# Fitting a minibinder to an SRPBCC domain

The surface this binder covers is a stretch of largely hydrophobic helical face, flanked by strands and a long loop and dotted with polar and charged side chains. It belongs to an SRPBCC domain-containing protein from the Terrabacteria group. Every structure and outcome here is computed, not measured.

Target sequence: MKDWREFRLRVFVDRSQEAVFSAWVRSGELERWFLTKAEYYDKEGKPLDPAESAVRGCTYRWEWVEGTIEKGSILTSDGFGSLAFSFGDGCTVALTLARLDGRTAIELLQSHVMTDVDRRERFYVDCLQGWTFYLANLKSVLEGGLDLREKEPVGAHLVNV

Starting minibinder, 63 residues: KRKFSFFYQFFYFRFLRKLVKQFGDEGERDELIKKLDDIEDNTDDPYEALEKFSEEIQKFINR

Computed backbone of the complex, before any changes:
């Protein structure tokens, strides 16, 4: 039976651990590879500057190019290699960074997937595909490559399907 | 109809083309695509197939 409660992904980025960690906790960095609009707020609800690092207790508002918005909290952070945040409905995403063979390894664990049977499989698959894409884009962008998000309006001349 | 029909047709194929263009050459691109096609053909559970796709993509970019 499929365990819809968690999945793991790993990517290696040929950049410093500090650069990789900053790419997650600074809203200006998130907009480079992950989001159209990223906001972090301190525990009093005040927006952080785009270069300011989010810490435990900060909340976030994340907006993707298609207009999807997620809100959540930074649950734990050691400031250099370990970060966890709430995600979706009832999930936790935990990141662990480590130096391995001259690269930074990122391990992503998403766990505690929602219990709603009708939505559980869709959310699991959407997140697995989404994280697979965005971790690849994180690697590409941080290593000086293409931004894989460049979306061209495919249906500008086509009837939607 | 599967819930991922639009995503599968547009995002998945466009993503793969860009990803392979960024991280591989033409021969490596054809090899990855063939692996993904084999997974789709030989895996009955679509969610298991997507996990296997993710694993192959991770292997490809992590080389």

Each mutant is built on, and compared with, the best design so far, called the incumbent. Swaps are always in the binder.

## Mutant 1

Problem: Should we worry about binding after Phe4Val and Phe23Tyr, or not?

Solution: No, predicted binding stays about the same. Binder loop position 4 gives up a faint touch on target Gln129. On helix 2, Tyr23 keeps phenylalanine's packing against target Lys139 and Ser140, adding hydrogen bonds to Glu143 and the Ser140 backbone. The pose shifts, and neither swap is kept.

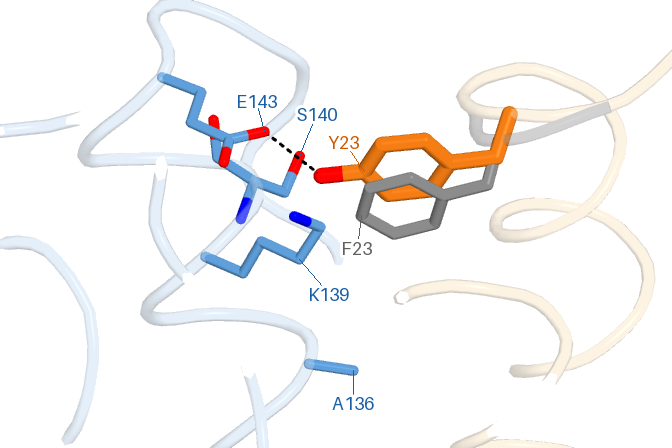
Phe23Tyr beside target Lys139, Ser140 and Glu143, with the old side chain gray, the new one orange and target residues blue. Dashes in these pictures mark polar contacts in a single prediction; the text counts only contacts that most of the models share.

## Mutant 2

Problem: Is Glu51Asp better, worse or the same for binding?

Solution: About the same, by prediction, so it is not adopted. Either acid on helix 4 makes a salt bridge with target Lys2, hydrogen-bonds to Tyr124 and rests against Leu128. The shorter one apparently reaches far enough.

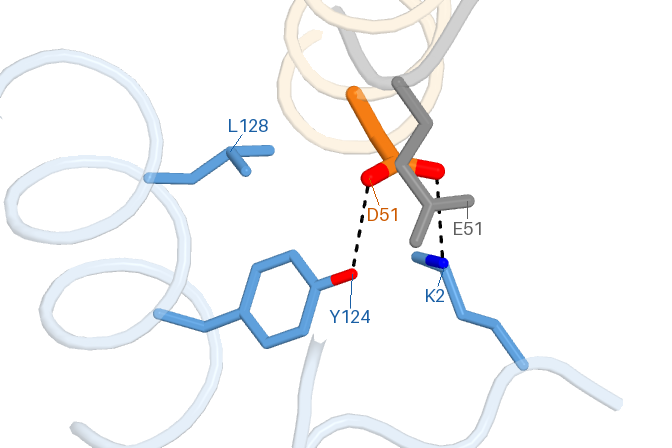
Glu51Asp with target Lys2, Tyr124 and Leu128.

## Mutant 3

Problem: How does Asn62Met look for binding?

Solution: Poor; modelled binding deteriorates. At the end of helix 4, Asn62 hydrogen-bonds to the target's strand backbone at Arg10 and Phe12 and lies against Val11 and Phe12. Methionine only leans on Arg10, in a shifted pose. Losing the amide that pairs with the backbone is the likely cost.

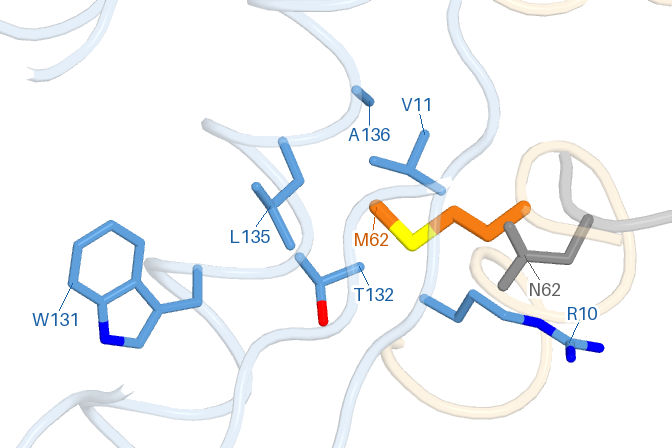
Asn62Met near target Arg10 and Val11, with the old binder laid onto the new pose.

## Mutant 4

Problem: Do Leu50Ile and Arg63Lys together tend to improve or spoil binding?

Solution: They are predicted to improve it, and both enter the incumbent. On helix 4, Ile50 meets target Val125 and Gln129, as leucine does. Terminal position 63 only grazes target Arg103 either way. These contacts do not explain the gain, and neither swap can be credited alone.

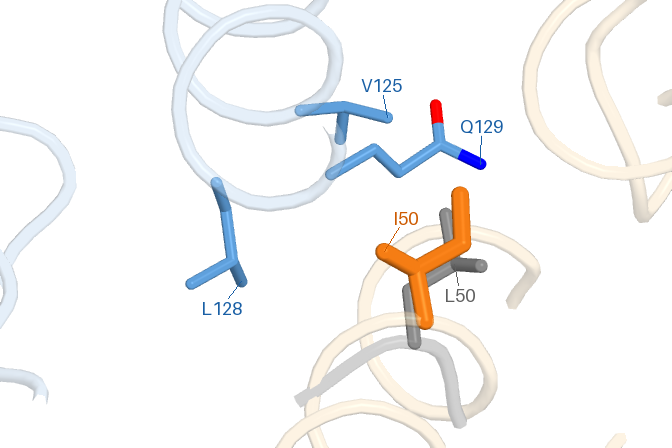
Leu50Ile with target Val125, Leu128 and Gln129.

## Mutant 5

Problem: Is Lys18Tyr a gain or a loss for binding?

Solution: A predicted loss. On helix 2, Lys18 lies against target Leu148; tyrosine also reaches Lys151, Glu152 and Pro153. But the pose moves, breaking binder Arg14's salt bridge to target Glu150 and parting binder Ile61 from target Lys139. Accommodating the ring may cost more than it earns here.

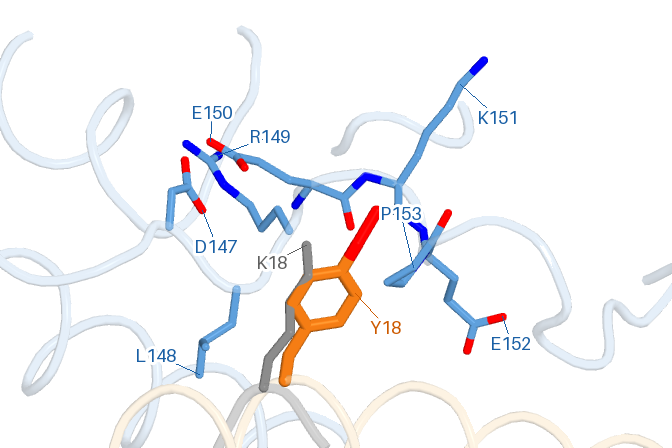
Lys18Tyr along the target loop from Asp147 to Pro153.

## Mutant 6

Problem: How does Phe23Tyr alone affect the bound state?

Solution: The modelled bound state is destabilised. Tyr23 retains the packing on target Lys139 and Ser140, and hydrogen-bonds to their backbones and to Glu143. However, the binder shifts, and its Arg14, Lys21 and Gln22 each lose a contact. The hydroxyl may displace helix 2, a cost perhaps masked in Mutant 1 by the other sequence differences.

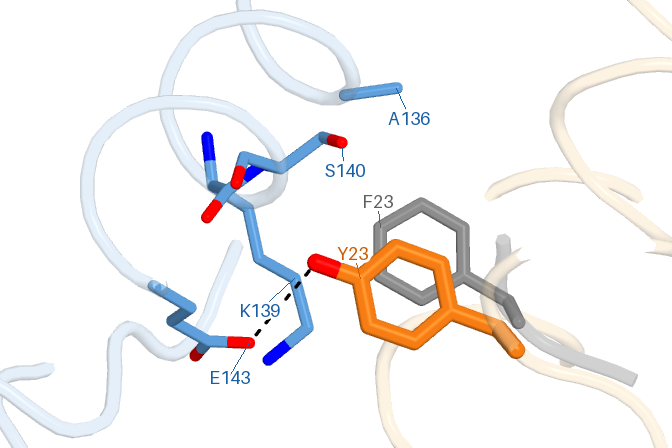
Phe23Tyr with target Ala136, Lys139, Ser140 and Glu143.

## Mutant 7

Problem: Are Arg14Glu and Leu36Tyr a concern for binding, or not?

Solution: No, they leave predicted binding roughly alone, and neither is kept. Reversing the charge at position 14 on helix 2 removes the salt bridge to target Glu150. Position 36, on helix 3, has no lasting contact either way. In the shifted pose, new packing by binder Phe7, Phe10 and Phe11 may compensate.

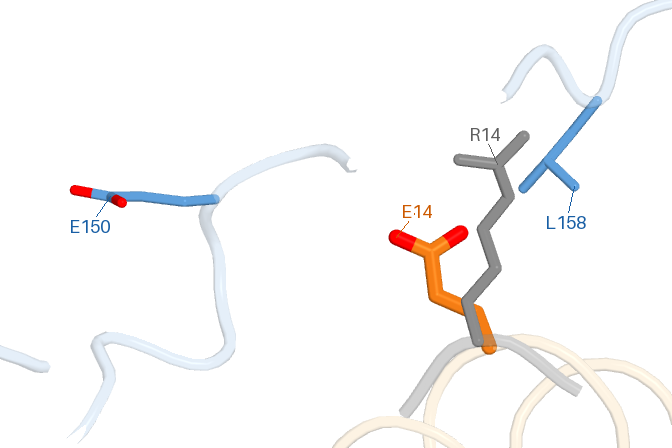
Arg14Glu with target Glu150 and Leu158.

## Mutant 8

Problem: Does Ile57Ala bind better than the incumbent, worse, or the same?

Solution: Far worse, in the prediction. Ile57 on helix 4 sits against target Thr132, which alanine scarcely reaches. The pose shifts, and binder Arg14 and Asn62 lose contacts. Trimming the side chain probably leaves a hollow within the interface.

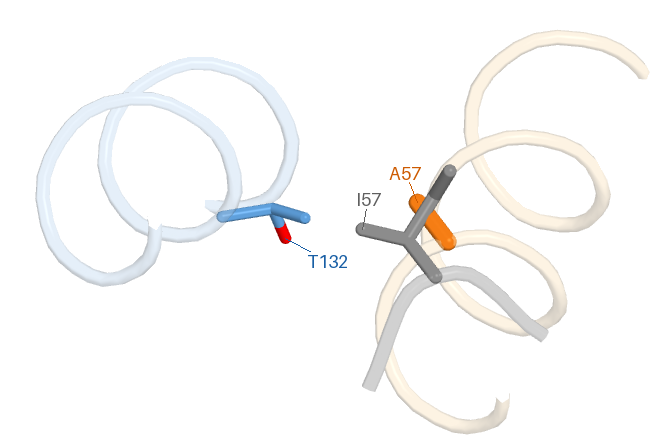
Ile57Ala opposite target Thr132.

## Mutant 9

Problem: What is the outlook for binding with Tyr12Gly?

Solution: Promising: computed binding improves, and Gly12 joins the incumbent. Neither residue at this loop position holds a target contact, so the effect looks indirect. Glycine's backbone freedom may let helix 1 settle differently: binder Phe10 gains packing on target Val125 and a backbone hydrogen bond to Gln129, which binder Phe11 now also touches. Binder Arg14 loses its salt bridge.

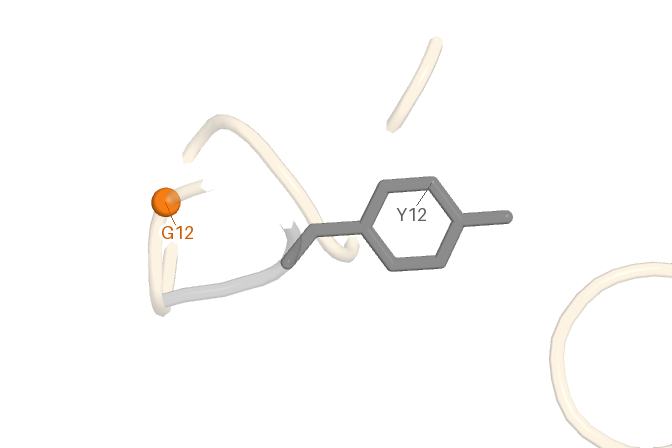
Tyr12Gly, with the old binder laid onto the new pose and no target residue close enough to draw.

## Mutant 10

Problem: Does Glu51Arg tend to improve or spoil binding?

Solution: It is expected to spoil it. Arginine keeps a hydrogen bond to target Tyr124 but loses glutamate's packing on Tyr124 and Leu128. The pose shifts, drawing binder Phe10 and Tyr47 off target Val125. Since aspartate is tolerated, arginine's length or positive charge may be responsible.

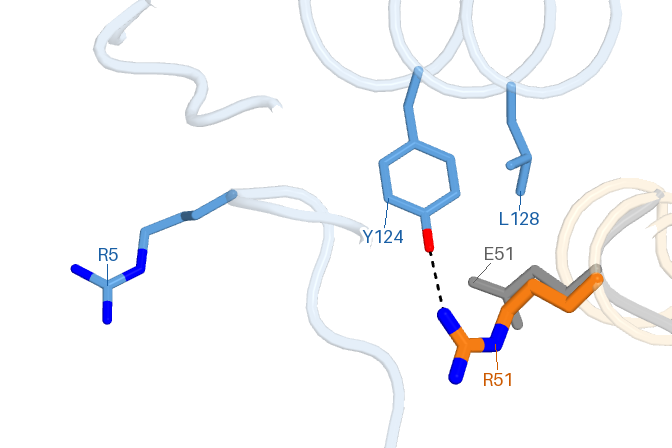
Glu51Arg with target Arg5, Tyr124 and Leu128.

## Mutant 11

Problem: Would Ile50Ser count as a gain or a loss?

Solution: A large loss in predicted binding. Ile50 now spans target Val125, Leu128 and Gln129, whereas serine touches only Gln129, in an altered pose. Its new hydrogen bond there seems a poor trade for covering two hydrophobic side chains.

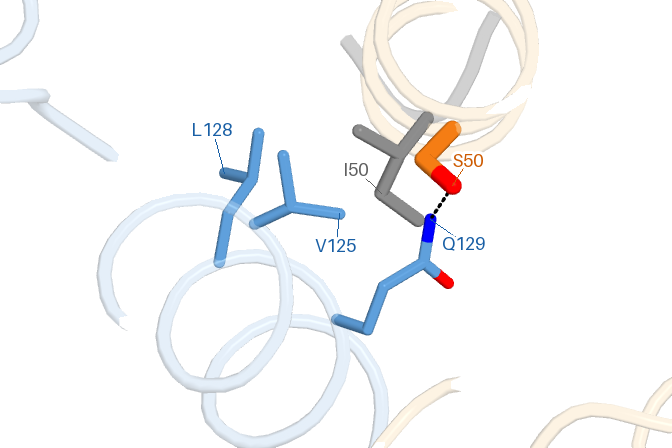
Ile50Ser with target Val125, Leu128 and Gln129.

## Mutant 12

Problem: What does Phe10Ile do to the bound state?

Solution: It is predicted to destabilise it greatly. Phe10 on helix 1 rests on target Val125 while its backbone hydrogen-bonds to Gln129. Isoleucine merely brushes Gln129, and the binder shifts. Being hydrophobic appears insufficient here without the ring's reach and shape.

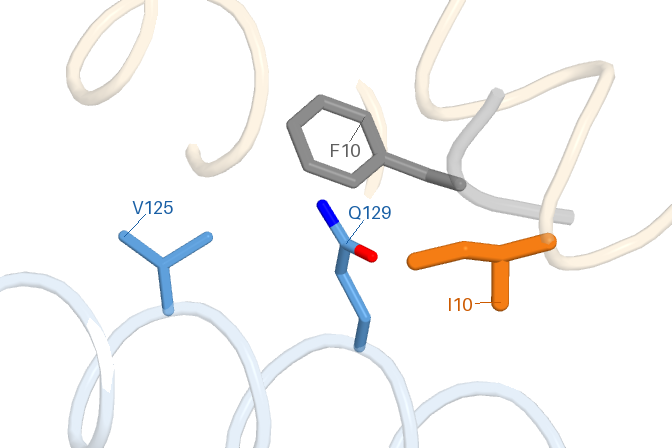
Phe10Ile with target Val125 and Gln129.

## Mutant 13

Problem: Should we worry about binding after Phe23Arg, or not?

Solution: Yes, binding is predicted to worsen sharply. Phenylalanine's packing on target Lys139 and Ser140 gives way to a positive charge near Lys139. Repulsion and lost packing probably both contribute, and binder Lys21 and Gln22 lose contacts too.

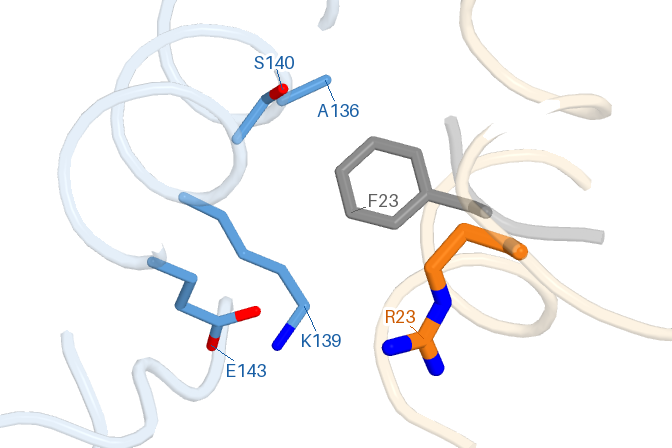
Phe23Arg with target Ala136, Lys139, Ser140 and Glu143.

## Mutant 14

Problem: With Gly12 in place, is Lys18Tyr better, worse or the same?

Solution: About the same for predicted binding, so Lys18 stays. Both residues lie against target Leu148, and tyrosine trades lysine's hydrogen bond to the Asp147 backbone for one to the Glu150 backbone. Unlike in Mutant 5, the pose holds, which may explain the milder result.

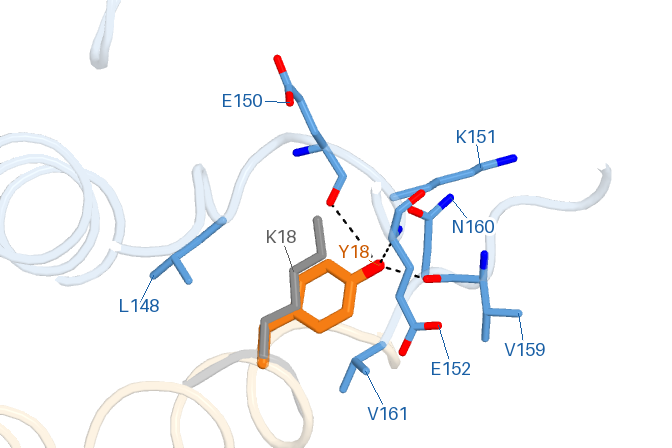
Lys18Tyr near target Leu148, Glu150, Lys151 and Glu152.

## Mutant 15

Problem: How does binding look with Phe6Glu?

Solution: Unremarkable: modelled binding is essentially unchanged, and the swap is dropped. Neither side chain at this helix 1 position steadily engages the target. New hydrogen bonds from binder Phe7 and Gln9 may offset packing lost by its Phe10, Ile50 and Ile61.

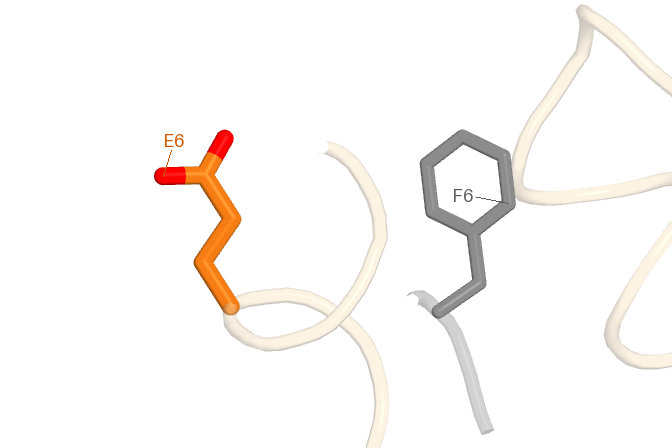
Phe6Glu, with the old binder overlaid on the new pose and no target residue near enough to draw.

## Mutant 16

Problem: Does combining Lys18Tyr with Phe23Tyr improve or spoil binding?

Solution: It spoils predicted binding badly. Tyr18 keeps target Leu148, adds Leu146, and hydrogen-bonds to the backbone of Lys151 instead of Asp147. Tyr23 again adds bonds to target Ser140 and Glu143. Meanwhile binder Phe10, Gln22 and Ile50 lose packing on target Val125, Ser140 and Leu128 respectively, though Phe10 finds other partners. Mutants 6 and 14 cast more suspicion on Tyr23, but the swaps may aggravate each other.

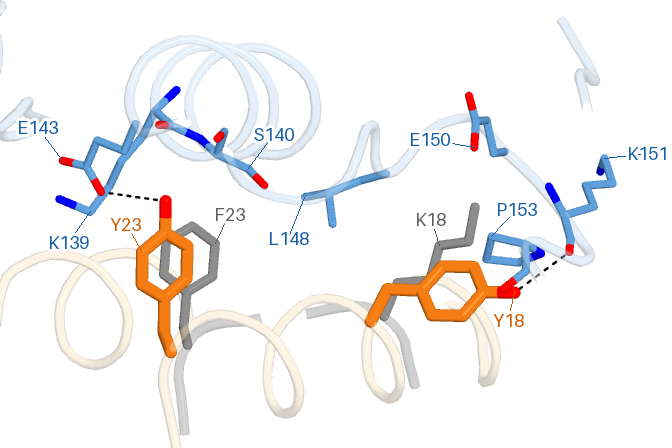
Lys18Tyr and Phe23Tyr near target Lys139, Ser140, Glu143, Leu148 and Lys151.

## Mutant 17

Problem: Is Arg2Lys a gain or a loss for binding?

Solution: Seemingly neither; the prediction is a wash, and the incumbent stands. This binder loop position keeps its positive charge and has no persistent target contact before or after.

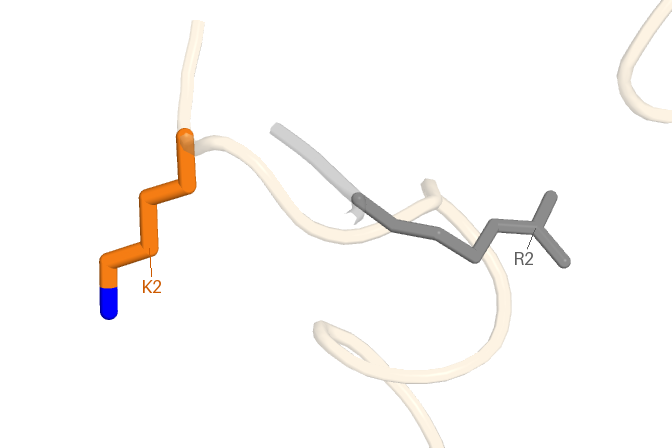
Arg2Lys, with the old binder laid onto the new pose and no target residue within drawing range.

## What this target wants

The best design is Mutant 9, carrying Tyr12Gly, Leu50Ile and Arg63Lys. Its predicted binding is far better than the start's, and its interface is modelled with confidence.

Final sequence: KRKFSFFYQFFGFRFLRKLVKQFGDEGERDELIKKLDDIEDNTDDPYEAIEKFSEEIQKFINK

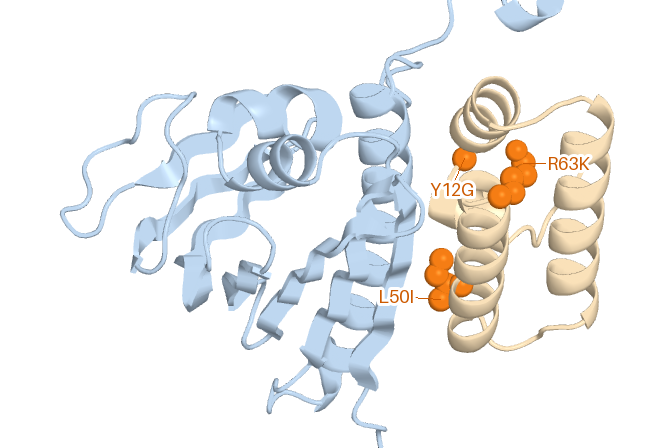
The final complex, with the target pale blue, the binder pale orange and side chains that differ from the start as orange spheres.

The predictions favor substantial hydrophobic side chains against the target's helical face. Binder Phe10 covers target Val125; binder Ile50 spans target Val125, Leu128 and Gln129; binder Ile57 meets target Thr132; and binder Phe23 lies on target Lys139 and Ser140.

Around these, they favor an amide at binder position 62 to pair with the target's strand backbone, an acid of either length at 51 beside target Tyr124, and glycine at loop position 12, which probably helps seat helix 1. Lysine suffices at 18, and the swaps tried at 2, 6, 14 and 36 make little difference.

The predictions argue against shrinking binder position 57, putting a small polar residue at 50, exchanging the ring at 10 for isoleucine or the amide at 62 for methionine, and placing arginine at 23 or 51. Tyrosine at 18 or 23 adds local contacts yet never improves predicted binding, so weigh each new contact against what the rest of the interface gives up.